Designing a minibinder against a UBZ1-type domain-containing protein

The target, a UBZ1-type domain-containing protein from Caligidae, has this sequence: MMSGSSRVRLESTRISLEEKCSAQEKRIEELEKENASLVHSRREVYEEVKDLHAGNIALRERNLKLGRELARLSKENIRLEKDLGSLESGEDWNAIKEELLLQRRLLYNRFLPFIKNSLPHLDRTCPMCEYNFSPSTTSQMEFEAHVIQHFPYENEEVFYDTGHSFSS

The starting binder is a three-helix design of 74 residues: MSLVRFFFNLMLLIDKVLESDDNRYEFVIALRQLFRAIREESRESEDDDDEEEREILKELARFVRRALRRLRRS

Predicted structure:
């Protein structure tokens, strides 16, 4: 049987525990609201990151497209500068090529004796094609003949007014 | 030795022009470099064979200069 003093202590303990439970329930409710708010904020940040990632992809594609356009315009500028240089010369390219071919023949014939005297001093590497000739497979005379073979038209006299080349 | 190399370099440059329609700027650059090298060699030749070689080098330099003028303007 509980005494009147024991009953008072038990009632006081019961009231204290009820106040503690009420406080804990209130704290749980506050934490649940906080958690819901954080979950919402996390989702908003996730969606923002997704949008920024998509934006970054679009910017990278735009940069690539601009790079290709820059390359195309650079090639066009080079082509236009070349065309302008041709106009400034006052002569067409084919006329220049014909002159160069004639000058090549005249220059070759003018300097042929000096060239022939200099050929023995080469390293057996052809100065026209850079092929290296082994002494074990090719004589010096054969090497020098190879170098001269790069000038077939310059080695023939061409006089169309007198017909074909004379015999030699 | 240097004259023979200059001669063949010039012949190779002319071959490249004859093979292509669009090497004009590269050819002008290469000719300018060749002209500079020929002039420097012409100043530095000193032995007895140098008189003939020096005159031949001057002839090559004049040829390259004329070609450069035609390629850039008349």
């Amino acid at each position: 049987m509980m005494s009147g003093s024991s009953r008072v202590r038990l009632e006081s303990t019961r009231i204290s525990l009820e106040e503690k439970c009420s406080a804990q329930e209130k704290r749980i409710e506050e934490l649940e609201k906080e958690n819901a708010s954080l979950v919402h904020s996390r989702r908003e940040v996730y969606e923002e990151v997704k949008d920024l990632h998509a934006g970054n992809i679009a910017l990278r594609e735009r940069n690539l497209k601009l790079g290709r356009e820059l390359a195309r315009l650079s090639k066009e500028n080079i082509r236009l500068e070349k065309d302008l240089g041709s106009l400034e010369s006052g002569e067409d390219w084919n006329a220049i090529k014909e002159e160069l071919l004639l000058q090549r023949r005249l220059l070759y014939n003018r300097f042929l004796p000096f060239i022939k005297n200099s050929l023995p001093h080469l390293d057996r590497t052809c100065p026209m094609c850079e092929y290296n000739f082994s002494p074990s497979t090719t004589s010096q005379m054969e090497f020098e003949a190879h170098v001269i073979q790069h000038f077939p038209y310059e080695n023939e006299e061409v006089f169309y007014d007198t017909g074909h080349s004379f015999s030699s | 030795m240097s004259l023979v190399r200059f001669f063949f370099n010039l012949m190779l440059l002319i071959d490249k022009v004859l093979e292509s329609d669009d090497n004009r700027y590269e050819f002008v650059i290469a000719l300018r470099q060749l002209f500079r090298a020929i002039r420097e060699e012409s100043r530095e030749s000193e032995d007895d064979d140098d008189e003939e070689e020096r005159e031949i080098l001057k002839e090559l330099a004049r040829f390259v200069r004329r070609a450069l003028r035609r390629l850039r303007r008349s």

The site is largely helical. It runs from target W93 past L100, R104 and L107 to F111, F114 and I115, and takes in P127, M128 and F151. Binder helices 1 and 3 make most of the contacts. Every structure and outcome here is a computational prediction, not a measurement.

Q: Binder V4 touches target S118, F7 lies against L107, Y108 and I115, and R72 has no steady contact. Is the V4T, F7H, R72Y variant predicted to bind more strongly?

A: No, it appears to bind far more weakly and cannot be placed reliably. Polar histidine in a hydrophobic patch is a plausible cause, though no substitution is isolated.

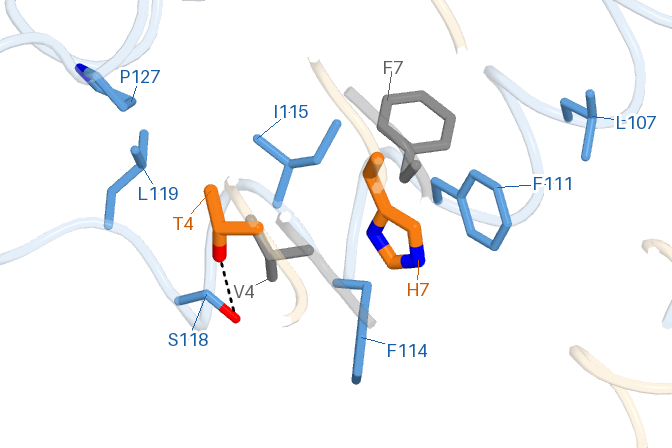
F7H and V4T near target L107, I115 and S118, with old side chains gray, new ones orange and target residues blue. The close-ups each come from a single predicted structure, whose polar contacts are dashed; the text follows the consensus of the predictions, so the two can differ.

Q: Binder F8 nestles among target I115, L119, P127, M128, V147 and F151, while L18 touches K97 and R24 touches W93. Would F8E, L18M and R24N hurt binding?

A: Yes, they are predicted to hurt badly, leaving the pose uncertain. The likeliest reason is the cost of burying glutamate's charge in an oily pocket.

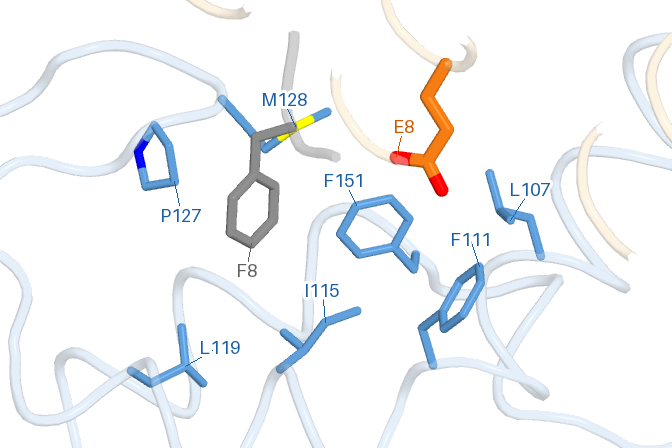
F8E, laid onto the earlier pose, near target I115, M128 and F151.

Q: Binder F7 meets target L107, Y108 and I115, and S74 has no steady partner. Do F7L and S74L give better affinity than the working design has?

A: No, predicted affinity is about equal. The pose shifts and L7 meets target F111, suggesting that a smaller hydrophobic residue can serve here.

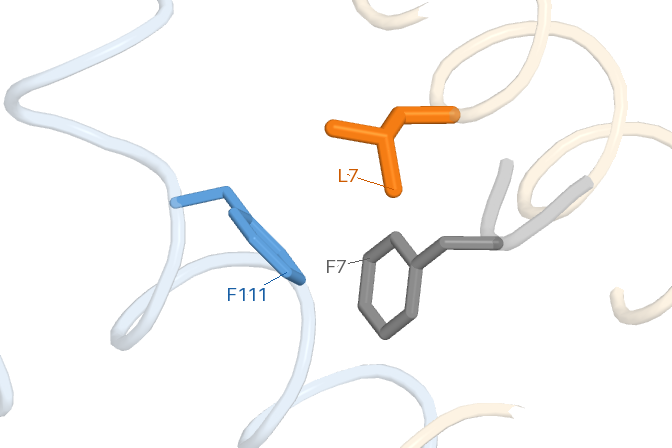
F7L beside target F111, with the old binder laid onto the new pose.

Q: Binder L12 touches target M128, while N9 and E53 make no steady contact. If we swap in N9R, L12R and E53N, does the binder hold on differently?

A: Yes, it is predicted to hold on better, and this becomes the working design. In a shifted pose, R12 keeps M128 and hydrogen-bonds to the target backbone at P127. N53 hydrogen-bonds to target R110 and touches F111, while R9 stays free. Either new bond may contribute.

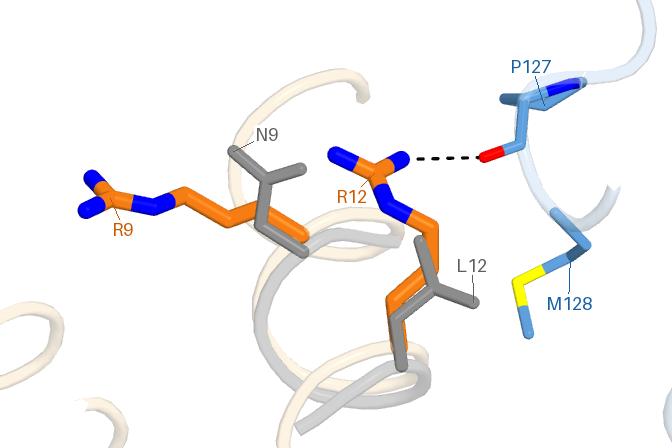
L12R and N9R, with target P127 and M128.

Q: Binder F27 now rests on target W93, I96 and K97, and L60 on Q103. Is the F27E, L60I variant predicted to bind more strongly?

A: No, it appears to bind more weakly. E27 has no steady contact, I60 meets target L107, and binder R70 loses its salt bridge to D92. A charge near hydrophobic surface could be responsible, as could isoleucine's poorer fit in a helix.

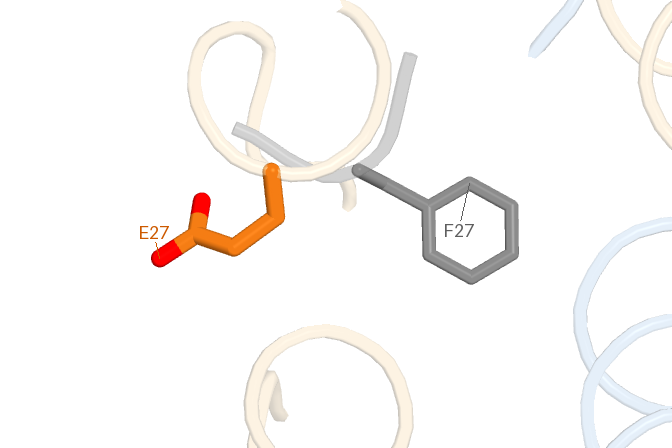
F27E, with the old binder laid onto the new pose and no target residue near enough to draw.

Q: Binder I14 touches target L100 and R104, and A67 touches I96. Would I14M and A67E hurt binding?

A: No, they likely have no real effect. M14 keeps only R104, and E67 still meets I96. New backbone hydrogen bonds elsewhere may offset the lost packing.

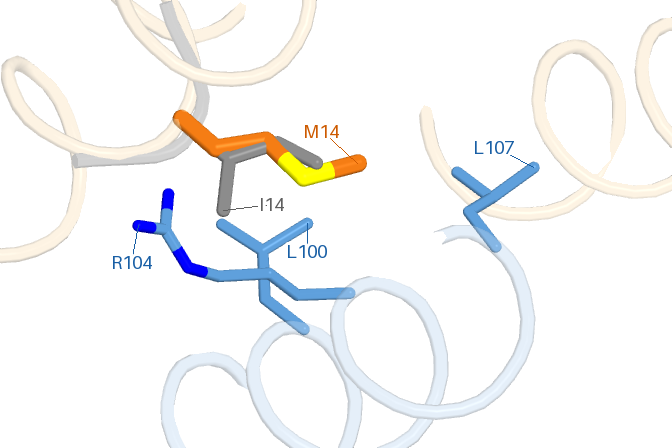
I14M near target L100, R104 and L107.

Q: Binder F8 contacts target P127, M128, V147 and F151, R12 bonds to P127, and F27 covers W93, I96 and K97. Do F8Y, R12H and F27N improve affinity?

A: No, computed affinity is about equal. Y8 keeps the same neighbors, H12 loses the bond and only grazes M128, and N27 retains W93. Neither that bond nor the ring at 27 seems essential.

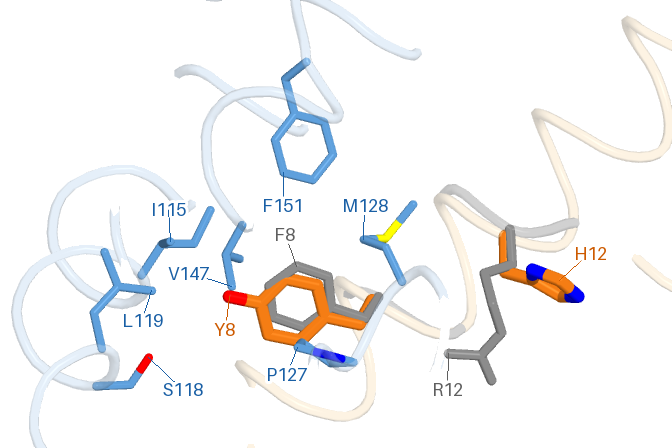
F8Y and R12H near target P127, M128 and F151, with the old binder laid onto the new pose.

Q: Binder F8 occupies that same pocket, and R70 pairs with target D92. With F8V and R70M, does the binder hold on differently?

A: Not really; the prediction is much as before. The pose shifts, V8 reaches only P127 and M128, and M70 lies along target E99, L100 and Q103. New packing may compensate for the smaller residue and the lost salt bridge.

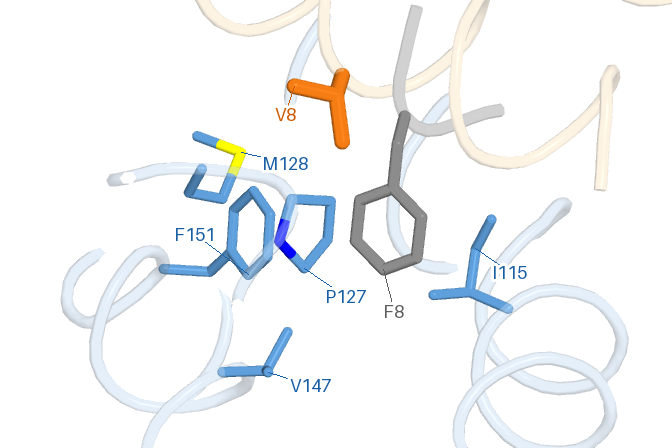
F8V near target P127, M128, V147 and F151.

Q: Binder F7 now touches target L107, Y108, F111, I115 and F151, and D50 forms a salt bridge with R110. Is the F7I, D50E variant predicted to bind more strongly?

A: No, it appears comparable. I7 keeps only F111, E50 just brushes F114, and binder F8 gains I115. The contacts do not explain why the losses cost so little.

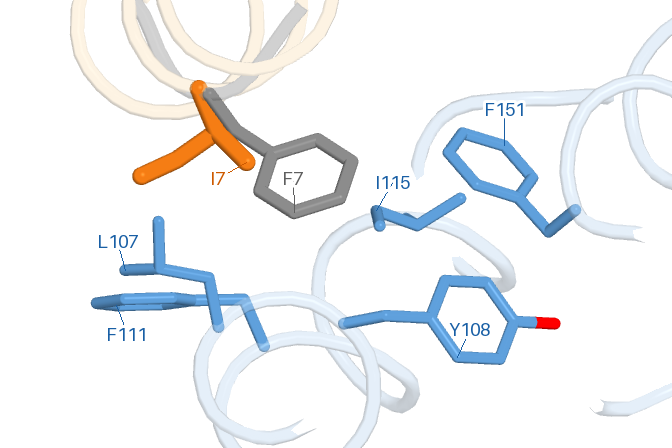
F7I near target L107, Y108, F111 and I115.

Q: Binder D15 pairs with target R104, and L18 lies against K97 and L101. Would D15L and L18Q hurt binding?

A: No, little effect is expected. L15 hardly reaches R104 or M128, but Q18 hydrogen-bonds to R104, perhaps standing in for the salt bridge.

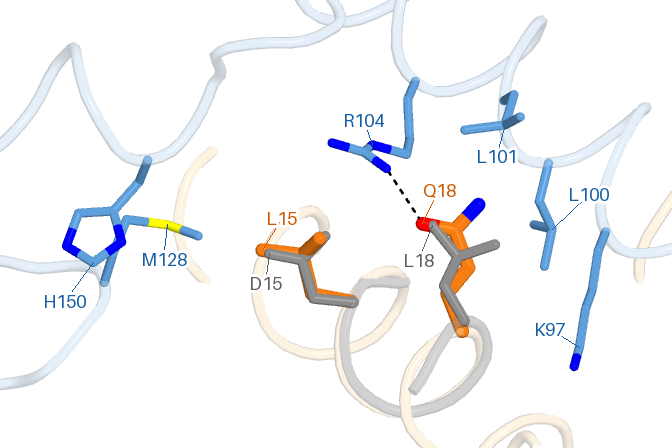
L18Q and D15L near target K97, L101 and R104.

Q: Binder V4 touches target F114 and S118, and M11 sits among R104, L107, M128 and F151. Do V4T and M11F improve affinity?

A: Yes, predicted affinity is better, and both are carried forward. T4 keeps S118. F11 keeps methionine's partners and adds Y108, while binder F7 withdraws from Y108 and F151. The rigid ring probably fills this hollow better, although T4 may share the credit.

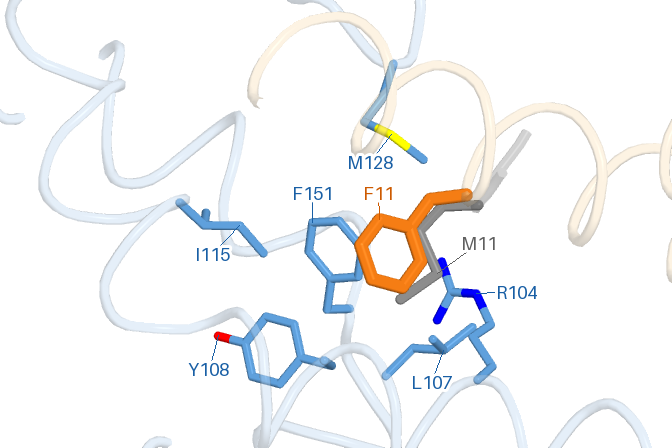
M11F among target R104, L107, Y108, M128 and F151.

Q: Binder F7 now touches only target F111, and F27 touches I96 and K97. With F7I and F27G, does the binder hold on differently?

A: Yes, it is predicted to hold on better, and both join the working design. I7 reaches F111, F114 and I115. G27 only skims target W93, but binder V17 and L71 now meet it. F7I brought no gain alongside D50E, so the benefit may depend on having F11 nearby or on removing bulk at 27.

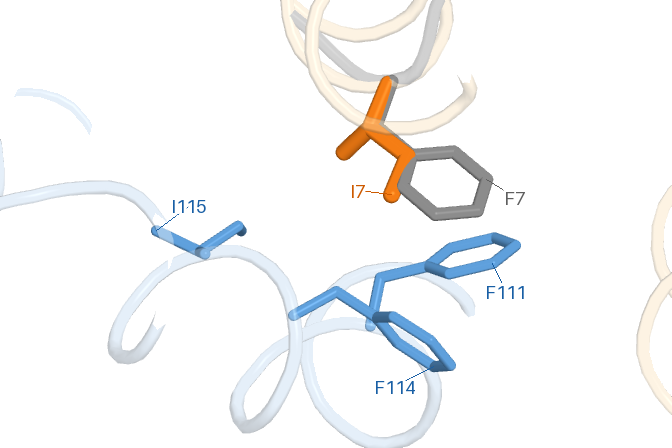
F7I beside target F111, F114 and I115.

Q: Binder V28 grazes target W93, E52 forms a salt bridge with R110, and R72 has no steady contact. Is the V28P, E52K, R72I variant predicted to bind more strongly?

A: No, it appears to bind more weakly. The pose shifts, bringing P28 to target L84 and I72 to D83, L84 and L87. K52 still touches R110 but loses the bridge. Like charges there, or proline disturbing helix 2, may outweigh the added contacts.

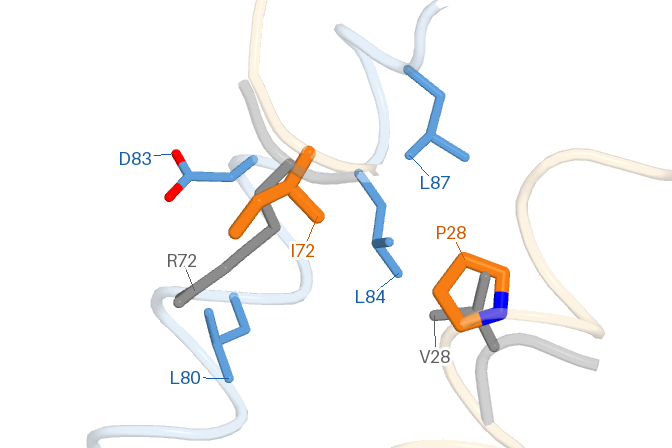
R72I and V28P near target D83, L84 and L87, with the old binder laid onto the new pose.

Q: Binder V17 touches target W93 and L100, and L60 touches Q103 and L107. Would V17I and L60H hurt binding?

A: Yes, they are predicted to hurt. Both keep their neighbors, and H60 even hydrogen-bonds to Q103, so contacts alone give no clear explanation. Histidine may be too polar beside L107, or isoleucine too large at 17.

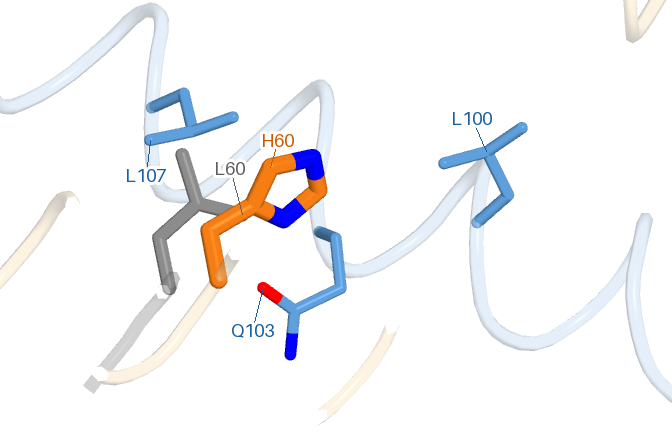
L60H near target L100, Q103 and L107.

Q: Binder F11 contacts target R104, L107, Y108, M128 and F151, and V17 meets W93 and L100. Do F11V and V17M improve affinity?

A: No, predicted affinity is far poorer. V11 loses L107 and Y108, and binder I7 loses F114 and I115, while M17 keeps valine's partners. Valine probably underfills the hollow at 11, though M17 may add to the damage.

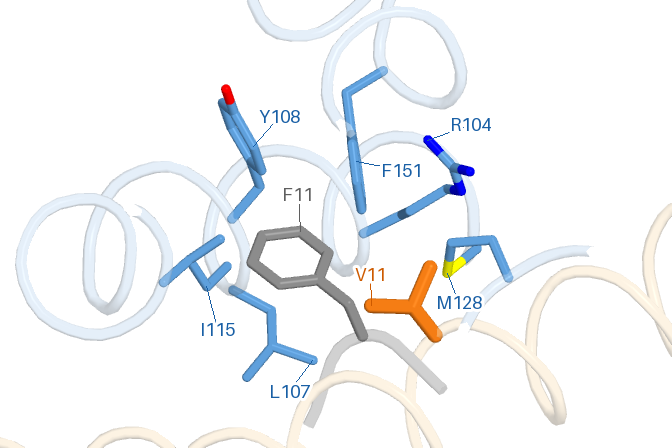
F11V near target R104, L107, Y108, M128 and F151.

The best design overall carries V4T, F7I, N9R, M11F, L12R, F27G and E53N. It has a confidently modelled interface and is predicted to bind far better than the start: MSLTRFIFRLFRLIDKVLESDDNRYEGVIALRQLFRAIREESRESEDDDDEENREILKELARFVRRALRRLRRS

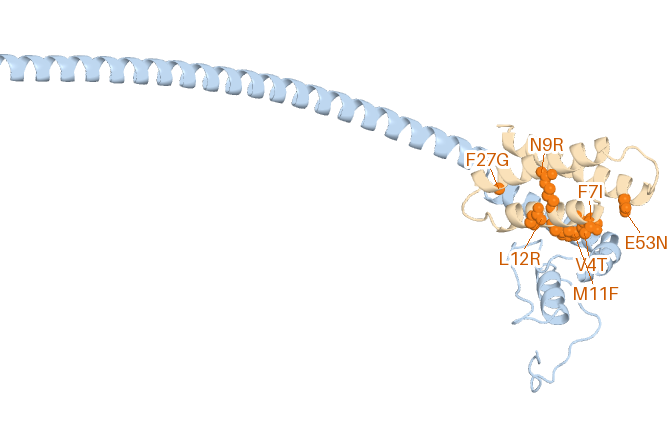
The final complex, with the target pale blue, the binder pale orange and side chains that differ from the start as orange spheres.

The predictions favor a hydrophobic face on binder helix 1. Position 11 does best with a large aromatic reaching target L107, Y108, M128 and F151. Isoleucine at 7 suits F111, F114 and I115, and position 8 accepts phenylalanine, tyrosine or valine against P127 and M128. Valine at 17 and leucine at 60 are worth keeping, since every variant replacing them fared worse, though always with other substitutions present. Position 27 needs no bulk.

Around this core, the favored design offers target R110 acidic or hydrogen-bonding partners at 50, 52 and 53, and pairs R12 with the P127 backbone and D15 with R104, although several of these links seem replaceable. Judging from the combined substitutions, the things to avoid are histidine at 7, charge at 8, a small residue at 11, glutamate at 27, proline in helix 2 and lysine facing R110.